# A helical minibinder against an Acidobacteriota cupin domain

The starting design was a 78-residue, three-helix minibinder set against a cupin type-1 domain-containing protein from an Acidobacteriota bacterium. All structures and outcomes here were predicted by a model, and none was measured.

Target sequence: MVMRKWITRTLGALLLGSVTAALGSGSGRNPARTKATGAEPEAKEAMVEHFDAATVEKAFATGKPLLDDSGGRNFKVMGLRRDSPGVVEVHNTDTDIFYVVEDGATFLTGGTLAGGEHTAPDEVRGGTLVGAETRHLAKGDVIVIPKGVPHWFKEVPGSIQYFVVKVR

Starting binder: MKELIKELKELTKILKEKAEKEEGETYQEMSELVDSAEKTFDKYEEKLPNLSPEEKALVFRIGIKLQEAIEKHEAKHA

A model of the two together, with the target as the first chain:
Amino acid sequence: MVMRKWITRTLGALLLGSVTAALGSGSGRNPARTKATGAEPEAKEAMVEHFDAATVEKAFATGKPLLDDSGGRNFKVMGLRRDSPGVVEVHNTDTDIFYVVEDGATFLTGGTLAGGEHTAPDEVRGGTLVGAETRHLAKGDVIVIPKGVPHWFKEVPGSIQYFVVKVR
Amino acid sequence: MKELIKELKELTKILKEKAEKEEGETYQEMSELVDSAEKTFDKYEEKLPNLSPEEKALVFRIGIKLQEAIEKHEAKHA
């Protein structure tokens, strides 16, 4: 019941706020500059990013990305840690690149997904895999999981730390 | 539906700000929901009014999860 109060309040707000004039705030000028140099626009988005070892270690500890996909990036850079099994995941718009930094896991890829549910338009989670390939990921391994290929950390006996790049 | 998505985007921003105060598993859980919400609401706002029943169900499901996550975080950090 508590969860439906939010939806009810939102519907009430819709009924009250339907009269807003559609002011076109887009003045027709080009976008403002992205950064302060005042020179050129796109060289700024091609900046070199360097993260020292201590910063990378903190990313593994906190789970926060080194680079998110803001600012028009078509990729994310992350350090992740698991100490328990995951669920099946399918990323229909992302290719995942893992580099195993520490420990390992039993990792399934491919096969046919039975069940699962969308958690976003291009994301499916859960269900089971039939006919998947099983691998043991170990320190030093690299695996590339193309868009649309299911994958699953099925067993994590201790832990696994892995560097991740997600690319669209 | 358009106004609902606008409200849910505001809830998403709230949860995103709260997530940045967390670390580890708590951060990962909150940030996954934020990512799901952002991807869904950005894409579906462009499709309006042409959402399928399944797409509308996803909007509501994410909305419920957003509210639950915000309430849980507020209870924990009162």
């Amino acid at each position: 019941m508590v969860m439906r109060k939010w939806i009810t309040r939102t519907l009430g707000a819709l009924l009250l706020g339907s009269v807003t004039a559609a002011l076109g705030s887009g003045s027709g000028r080009n976008p403002a500059r992205t950064k302060a140099t005042g020179a050129e626009p796109e060289a700024k988005e091609a900046m070199v990013e360097h993260f020292d070892a201590a910063t990378v270690e903190k990313a593994f500890a906190t789970g926060k990305p080194l680079l998110d996909d803001s600012g028009g990036r078509n990729f994310k850079v992350m350090g992740l840690r698991r100490d328990s099994p995951g669920v099946v995941e399918v990323h229909n718009t992302d290719t995942d690149i893992f580099y195993v930094v520490e420990d390992g896991a039993t990792f399934l890829t491919g096969g046919t997904l039975a069940g699962g549910e969308h958690t976003a338009p291009d994301e499916v989670r859960g269900g089971t895999l039939v006919g998947a390939e099983t691998r043991h990921l170990a320190k030093g391994d690299v695996i590339v999981i193309p868009k649309g290929v299911p994958h699953w950390f099925k067993e994590v006996p201790g832990s696994i730390q892995y560097f991740v790049v997600k690319v669209r | 539906m358009k106004e609902l998505i606008k409200e849910l985007k505001e809830l998403t921003k709230i949860l995103k700000e709260k997530a940045e105060k967390e670390e580890g598993e708590t951060y990962q859980e909150m940030s996954e929901l934020v990512d799901s919400a952002e991807k869904t609401f950005d894409k579906y706002e462009e499709k309006l009014p042409n959402l399928s029943p399944e797409e509308k169900a996803l909007v509501f499901r994410i909305g419920i999860k957003l509210q639950e996550a915000i309430e849980k975080h507020e209870a924990k950090h009162a």

The binder's helix 2 ran along the target's T119–R125 stretch, with helix 3 alongside at H118–A120. Binder Y27 and the turn before it lay against the target's T62–P65. Each step was compared with the parent sequence, the best design up to that point. All changes were to the binder.

## Helix 2 and the target's loops

Step 1 was L11F/Y27F/S36T. Binder L11 had no steady contact, Y27 rested on the target's G63, K64 and P65, and S36 hydrogen-bonded to the backbone of target T119. The variant was predicted to be strongly deleterious. The model could not place it reliably, so contacts offered no explanation.

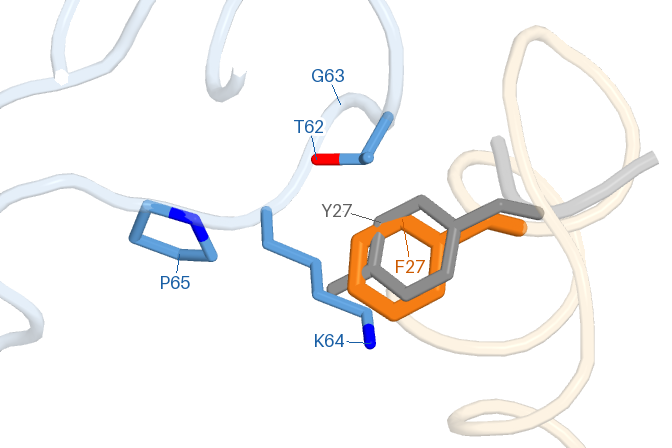
Y27F beside target T62–P65, with the old side chain gray, the new one orange and the target's residues blue. Only one of the repeated predictions is pictured each time, with dashes for its possible hydrogen bonds; the text follows the consensus of the predictions, so the two can differ.

Step 2 introduced K39R/K43A/R61K. K39 had formed a salt bridge with target E123, K43 had touched target P121 and paired with D122, and R61 had bonded to the backbone of target H118. The modelled interaction got stronger, and this became the parent sequence. In a shifted pose, R39 paired with the target's D94, D122 and E123 and hydrogen-bonded to T93. K61 kept its backbone bond and added a salt bridge to target E117, while A43 made no steady contact. Arginine's broad guanidinium group probably suited the acidic cluster, although no change was tested alone.

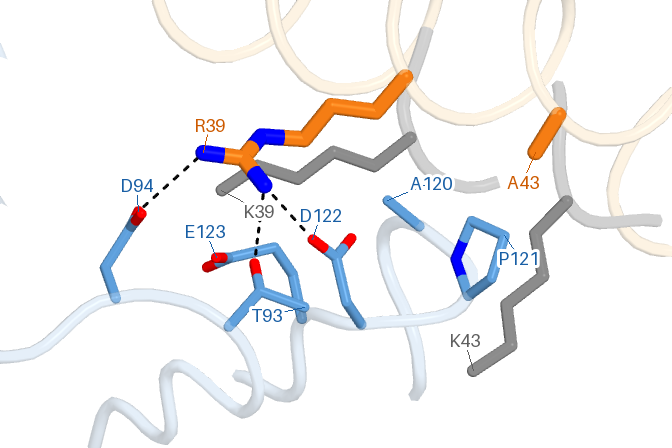
K39R and K43A with target T93, D94 and A120–E123.

Step 3 combined Y27F, at the target's G63–P65 loop, with L58P, where leucine had touched target A120. It came out far behind in the prediction. F27 kept the loop contacts, but P58 had none, the binder moved, and S36 let go of target T119. Proline may have distorted helix 3, though the missing tyrosine hydroxyl could also have mattered.

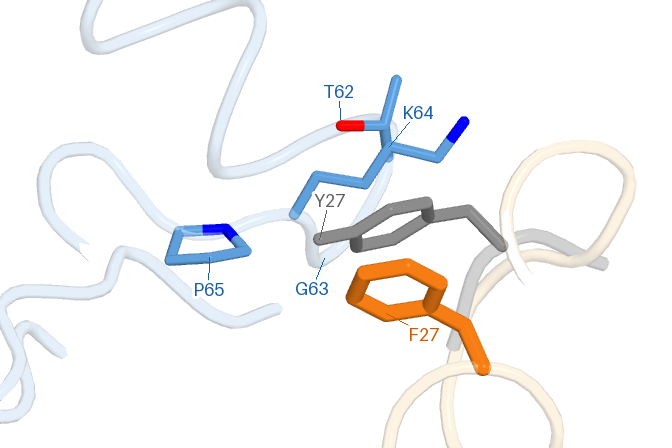
Y27F with target T62–P65.

In step 4, Y27S/T40M replaced the ring on that same loop and a threonine lying against target P121. By the model, this variant was much less likely to bind. No dependable pose emerged. Serine may have been too small to cover the loop, or methionine too long for its site.

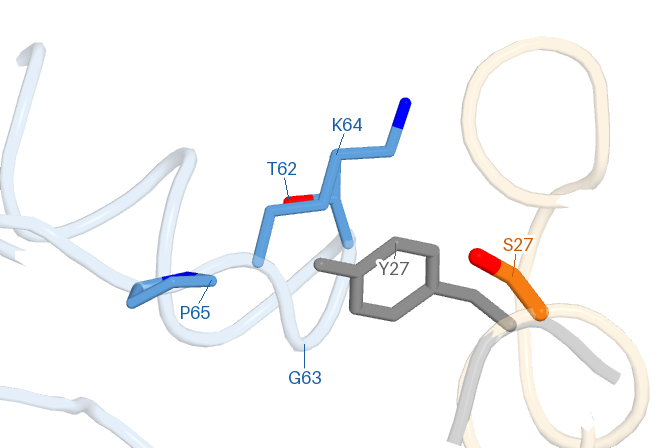
Y27S, overlaid on the earlier pose, with target T62–P65.

Step 5 was G24S/R39K. Binder G24 had shared a backbone hydrogen bond with target T62, and R39 had engaged the acidic cluster. The modelled interaction became much weaker. S24 kept its bond and added one to the backbone of target A61, but in the altered pose K39 retained only the salt bridges to target D94 and E123. Lysine's smaller charged tip probably could not span the site.

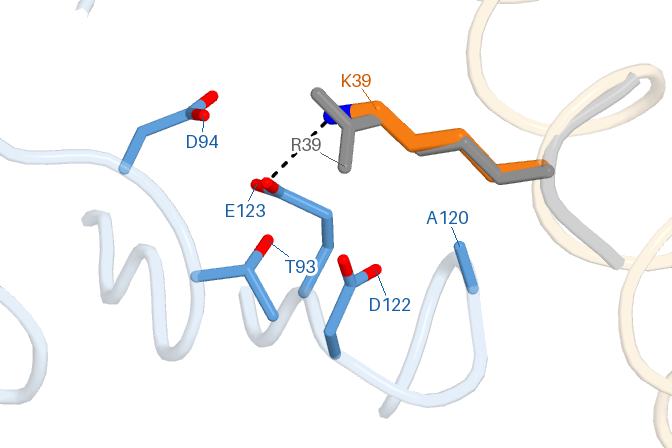
R39K with target T93, D94, A120, D122 and E123.

Step 6 paired the same R39K with E23D, at a residue touching target T62. The pair was predicted to be highly deleterious. The binder shifted with D23 still on T62, and K39 reached the target's A120, D122 and E123 but missed T93 and D94. Again, lysine covered only part of arginine's site.

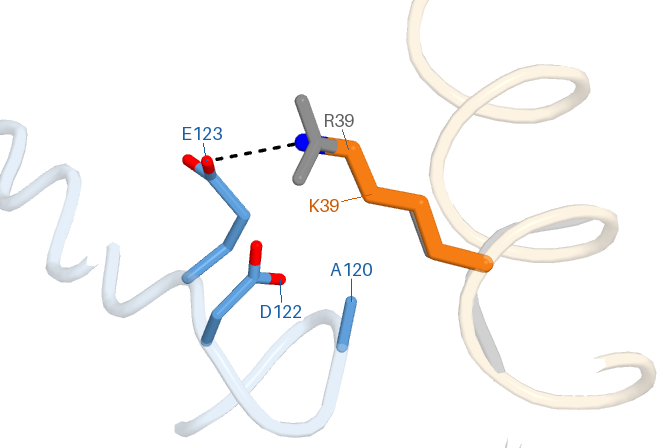
R39K with target A120, D122 and E123, the old binder overlaid on the new pose.

## The flanking helices and the start of helix 2

Step 7, L58I/E68R, altered the leucine on target A120 and a glutamate with no steady partner. The variant fell far behind in the prediction, and its placement was uncertain. Beta-branched isoleucine may have fitted poorly, but the charge reversal could equally have been responsible.

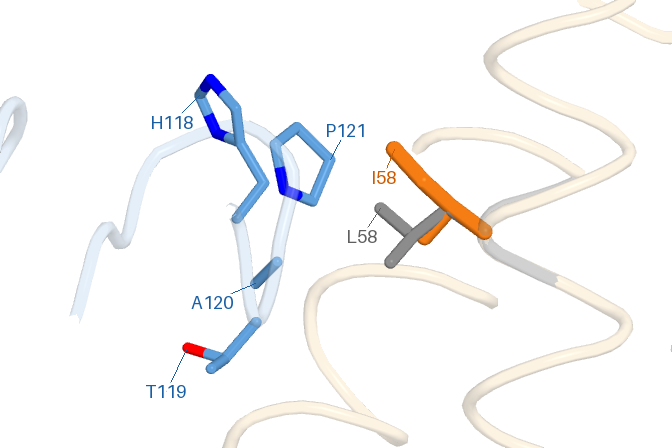
L58I, overlaid on the earlier pose, with target H118–P121.

Step 8 made L11I/E20D. Binder L11 had no lasting contact, while E20 held target K64 through a backbone hydrogen bond and a salt bridge. The modelled interaction weakened. I11 reached the target's own L11, but D20 kept only the backbone bond, perhaps because aspartate was too short for the ion pair.

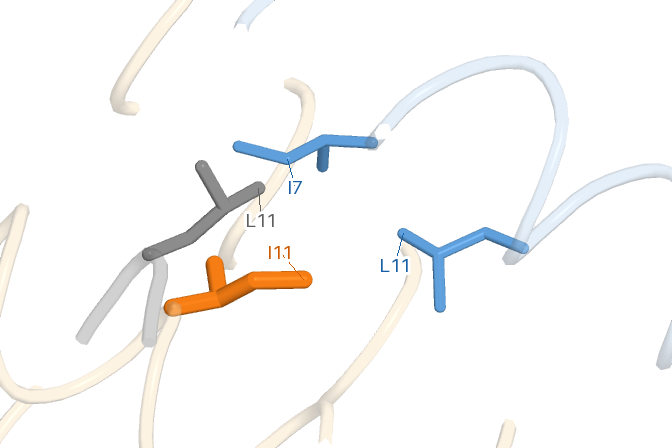
L11I with target I7 and L11.

In step 9, the changes were Q28M/G63V. Q28 had hydrogen-bonded to the backbone of target G63, and the binder's own G63, in helix 3, had no steady contact. The model rated this variant more likely to bind, and it became the parent sequence. The pose adjusted, with M28 against the target's G63 and L80 and V63 against its W6, I7 and T10. Binder helix 1 also gained contacts with target W6 and A13. Added nonpolar burial was a plausible reason, though the credit could not be divided.

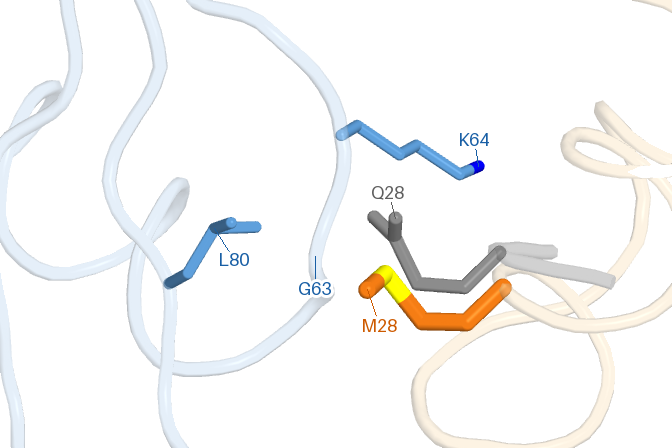
Q28M with target G63, K64 and L80.

## Along the face of helix 2

Step 10, Y27N/R39K, changed the residues on the target's G63–P65 loop and acidic cluster together. The result was much less likely to bind, by the model, and had no reliable pose. This fitted the earlier losses at both positions without separating them.

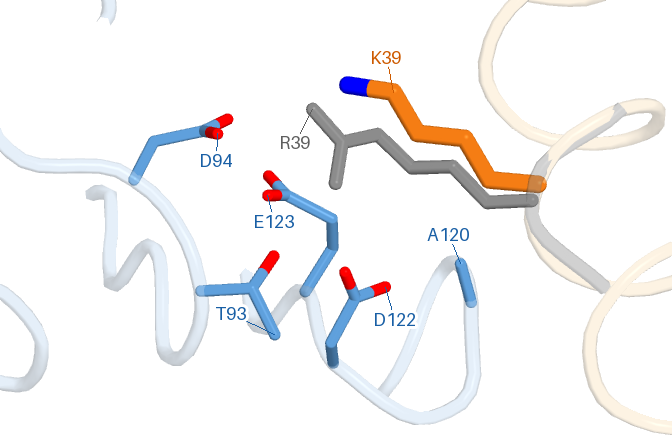
R39K, overlaid on the earlier pose, with target T93, D94, A120, D122 and E123.

Step 11 was D35Q/Y44W. D35 had formed a salt bridge with target K76, and Y44 had leaned on target P121. These changes were predicted to be deleterious. W44 stayed on P121, while Q35 offered K76 only a hydrogen bond. Losing the charge pair may have been costly, as may the loss of binder L58's contact with P121.

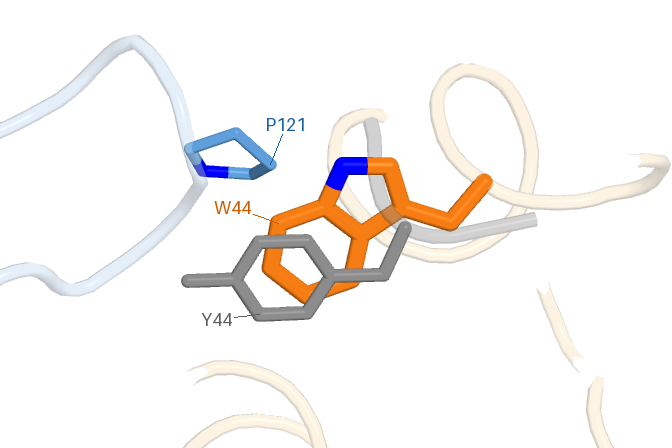
Y44W with target P121.

## The target's N-terminal helix and neighboring sites

Step 12 brought in E7T/E23Q/L58D. E7 had touched target W6 and paired with R9, E23 had lain on target T62, and L58 had covered target T119–P121. The modelled interaction was far weaker. The binder moved, leaving T7 on target T10, Q23 still on T62 and D58 without a partner. Aspartate probably suited leucine's largely nonpolar site poorly, and the lost R9 salt bridge may have contributed.

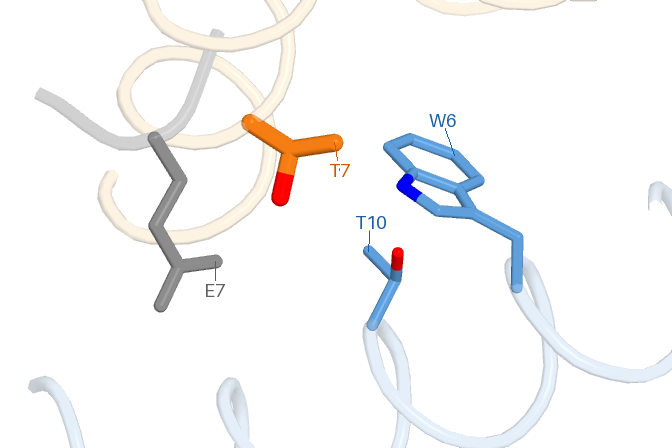
E7T with target W6 and T10, the old binder overlaid on the new pose.

Step 13, E7K/V63A, changed the glutamate at target W6 and R9 and the valine at target W6, I7 and T10. It was predicted to be neutral, and the parent sequence was kept. In a shifted pose, K7 met target L14 and A63 had no steady contact. Either the lost contacts were dispensable or the two changes offset each other.

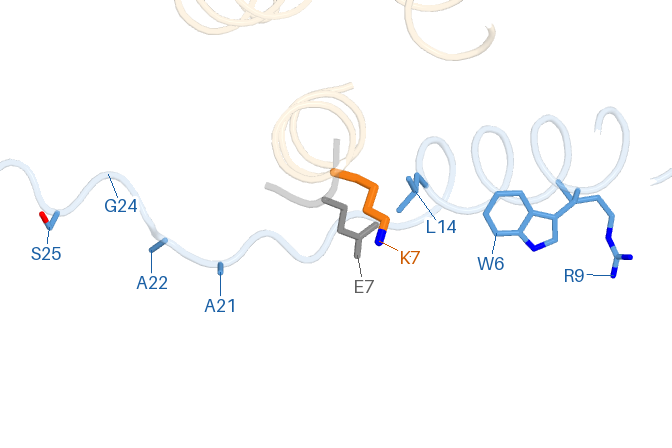
E7K with target W6, R9, L14 and A21–S25 nearby.

Step 14 was L51V/Q67W. L51 had only grazed target L14, and Q67 had rested against target M3 and I7. The prediction put this variant far behind. V51 made no steady contact, and W67 kept glutamine's partners and added target R4. Elsewhere, binder M28 left target L80 and Y44 left P121, so the bulky indole may have disturbed the wider fit.

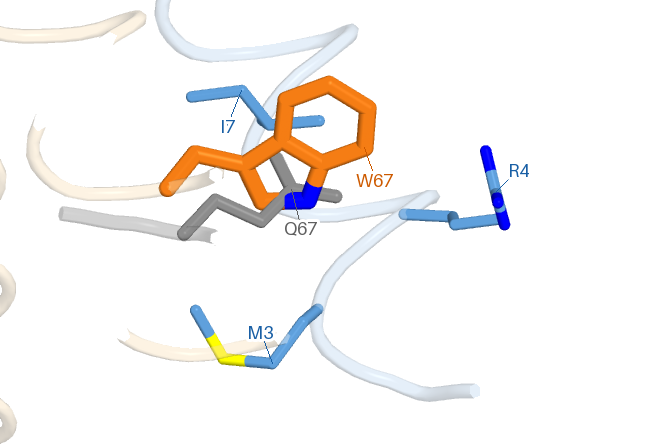
Q67W with target M3, R4 and I7.

Step 15 tried L4K/Y27H, where L4 had touched target A13 and Y27 the G63–P65 loop. The modelled interaction weakened sharply. K4 stayed on A13, but H27 reached only target K64, and binder M28 lost target L80. The smaller, more polar ring probably covered the loop less well.

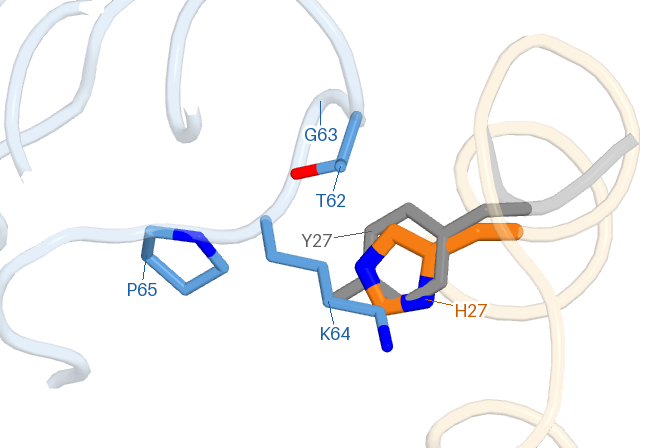
Y27H with target T62–P65.

Step 16 combined E38D/K56E/L58F. E38 had no steady contact, K56 had touched target L14 and bonded to its backbone, and L58 had covered target T119–P121. The variant came out behind in the prediction. Neither D38 nor E56 engaged the target, and F58 lay on its H118–A120, while binder K61 lost its bond to H118. The missing backbone bonds may explain the decline.

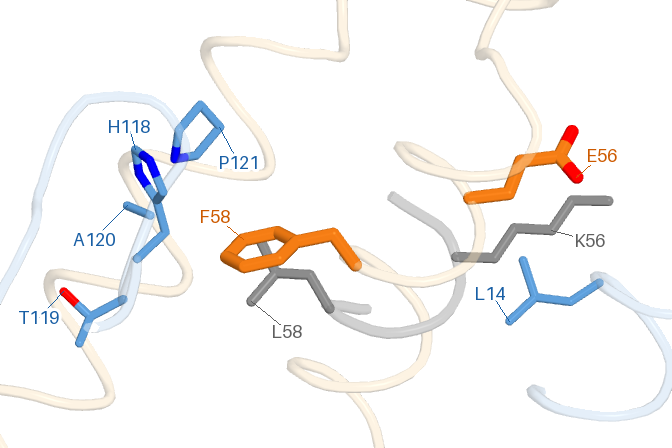
L58F and K56E with target L14 and H118–P121.

## What the target favors

The best design came from step 9 and carried Q28M/K39R/K43A/R61K/G63V. It was predicted to be far more likely to bind than the start, with a confidently modelled interface.

Final binder: MKELIKELKELTKILKEKAEKEEGETYMEMSELVDSAERTFDAYEEKLPNLSPEEKALVFKIVIKLQEAIEKHEAKHA

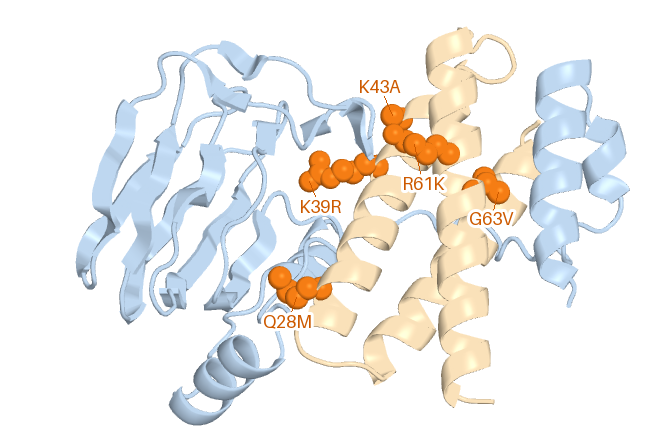
The final complex, with the target pale blue, the binder pale orange and side chains that differ from the start as orange spheres.

The predictions favored arginine at binder position 39, spanning the target's T93, D94, D122 and E123. They also favored tyrosine at 27 on the target's G63–P65 loop and leucine at 58 against its T119–P121. Every variant replacing one of these fell behind, though always with other changes present.

Around that core, the favored design had acidic side chains at 20 and 35, near target K64 and K76, and lysines at 56 and 61 bonding to the target's backbone. Methionine at 28 reached target L80. Valine at 63 met the target's N-terminal helix, although alanine was tolerated alongside E7K.

With the same caution about combined changes, the predictions argued against lysine at 39, smaller side chains at 27, proline or charge at 58, tryptophan at 67, and shortening or neutralizing the acids at 20 and 35.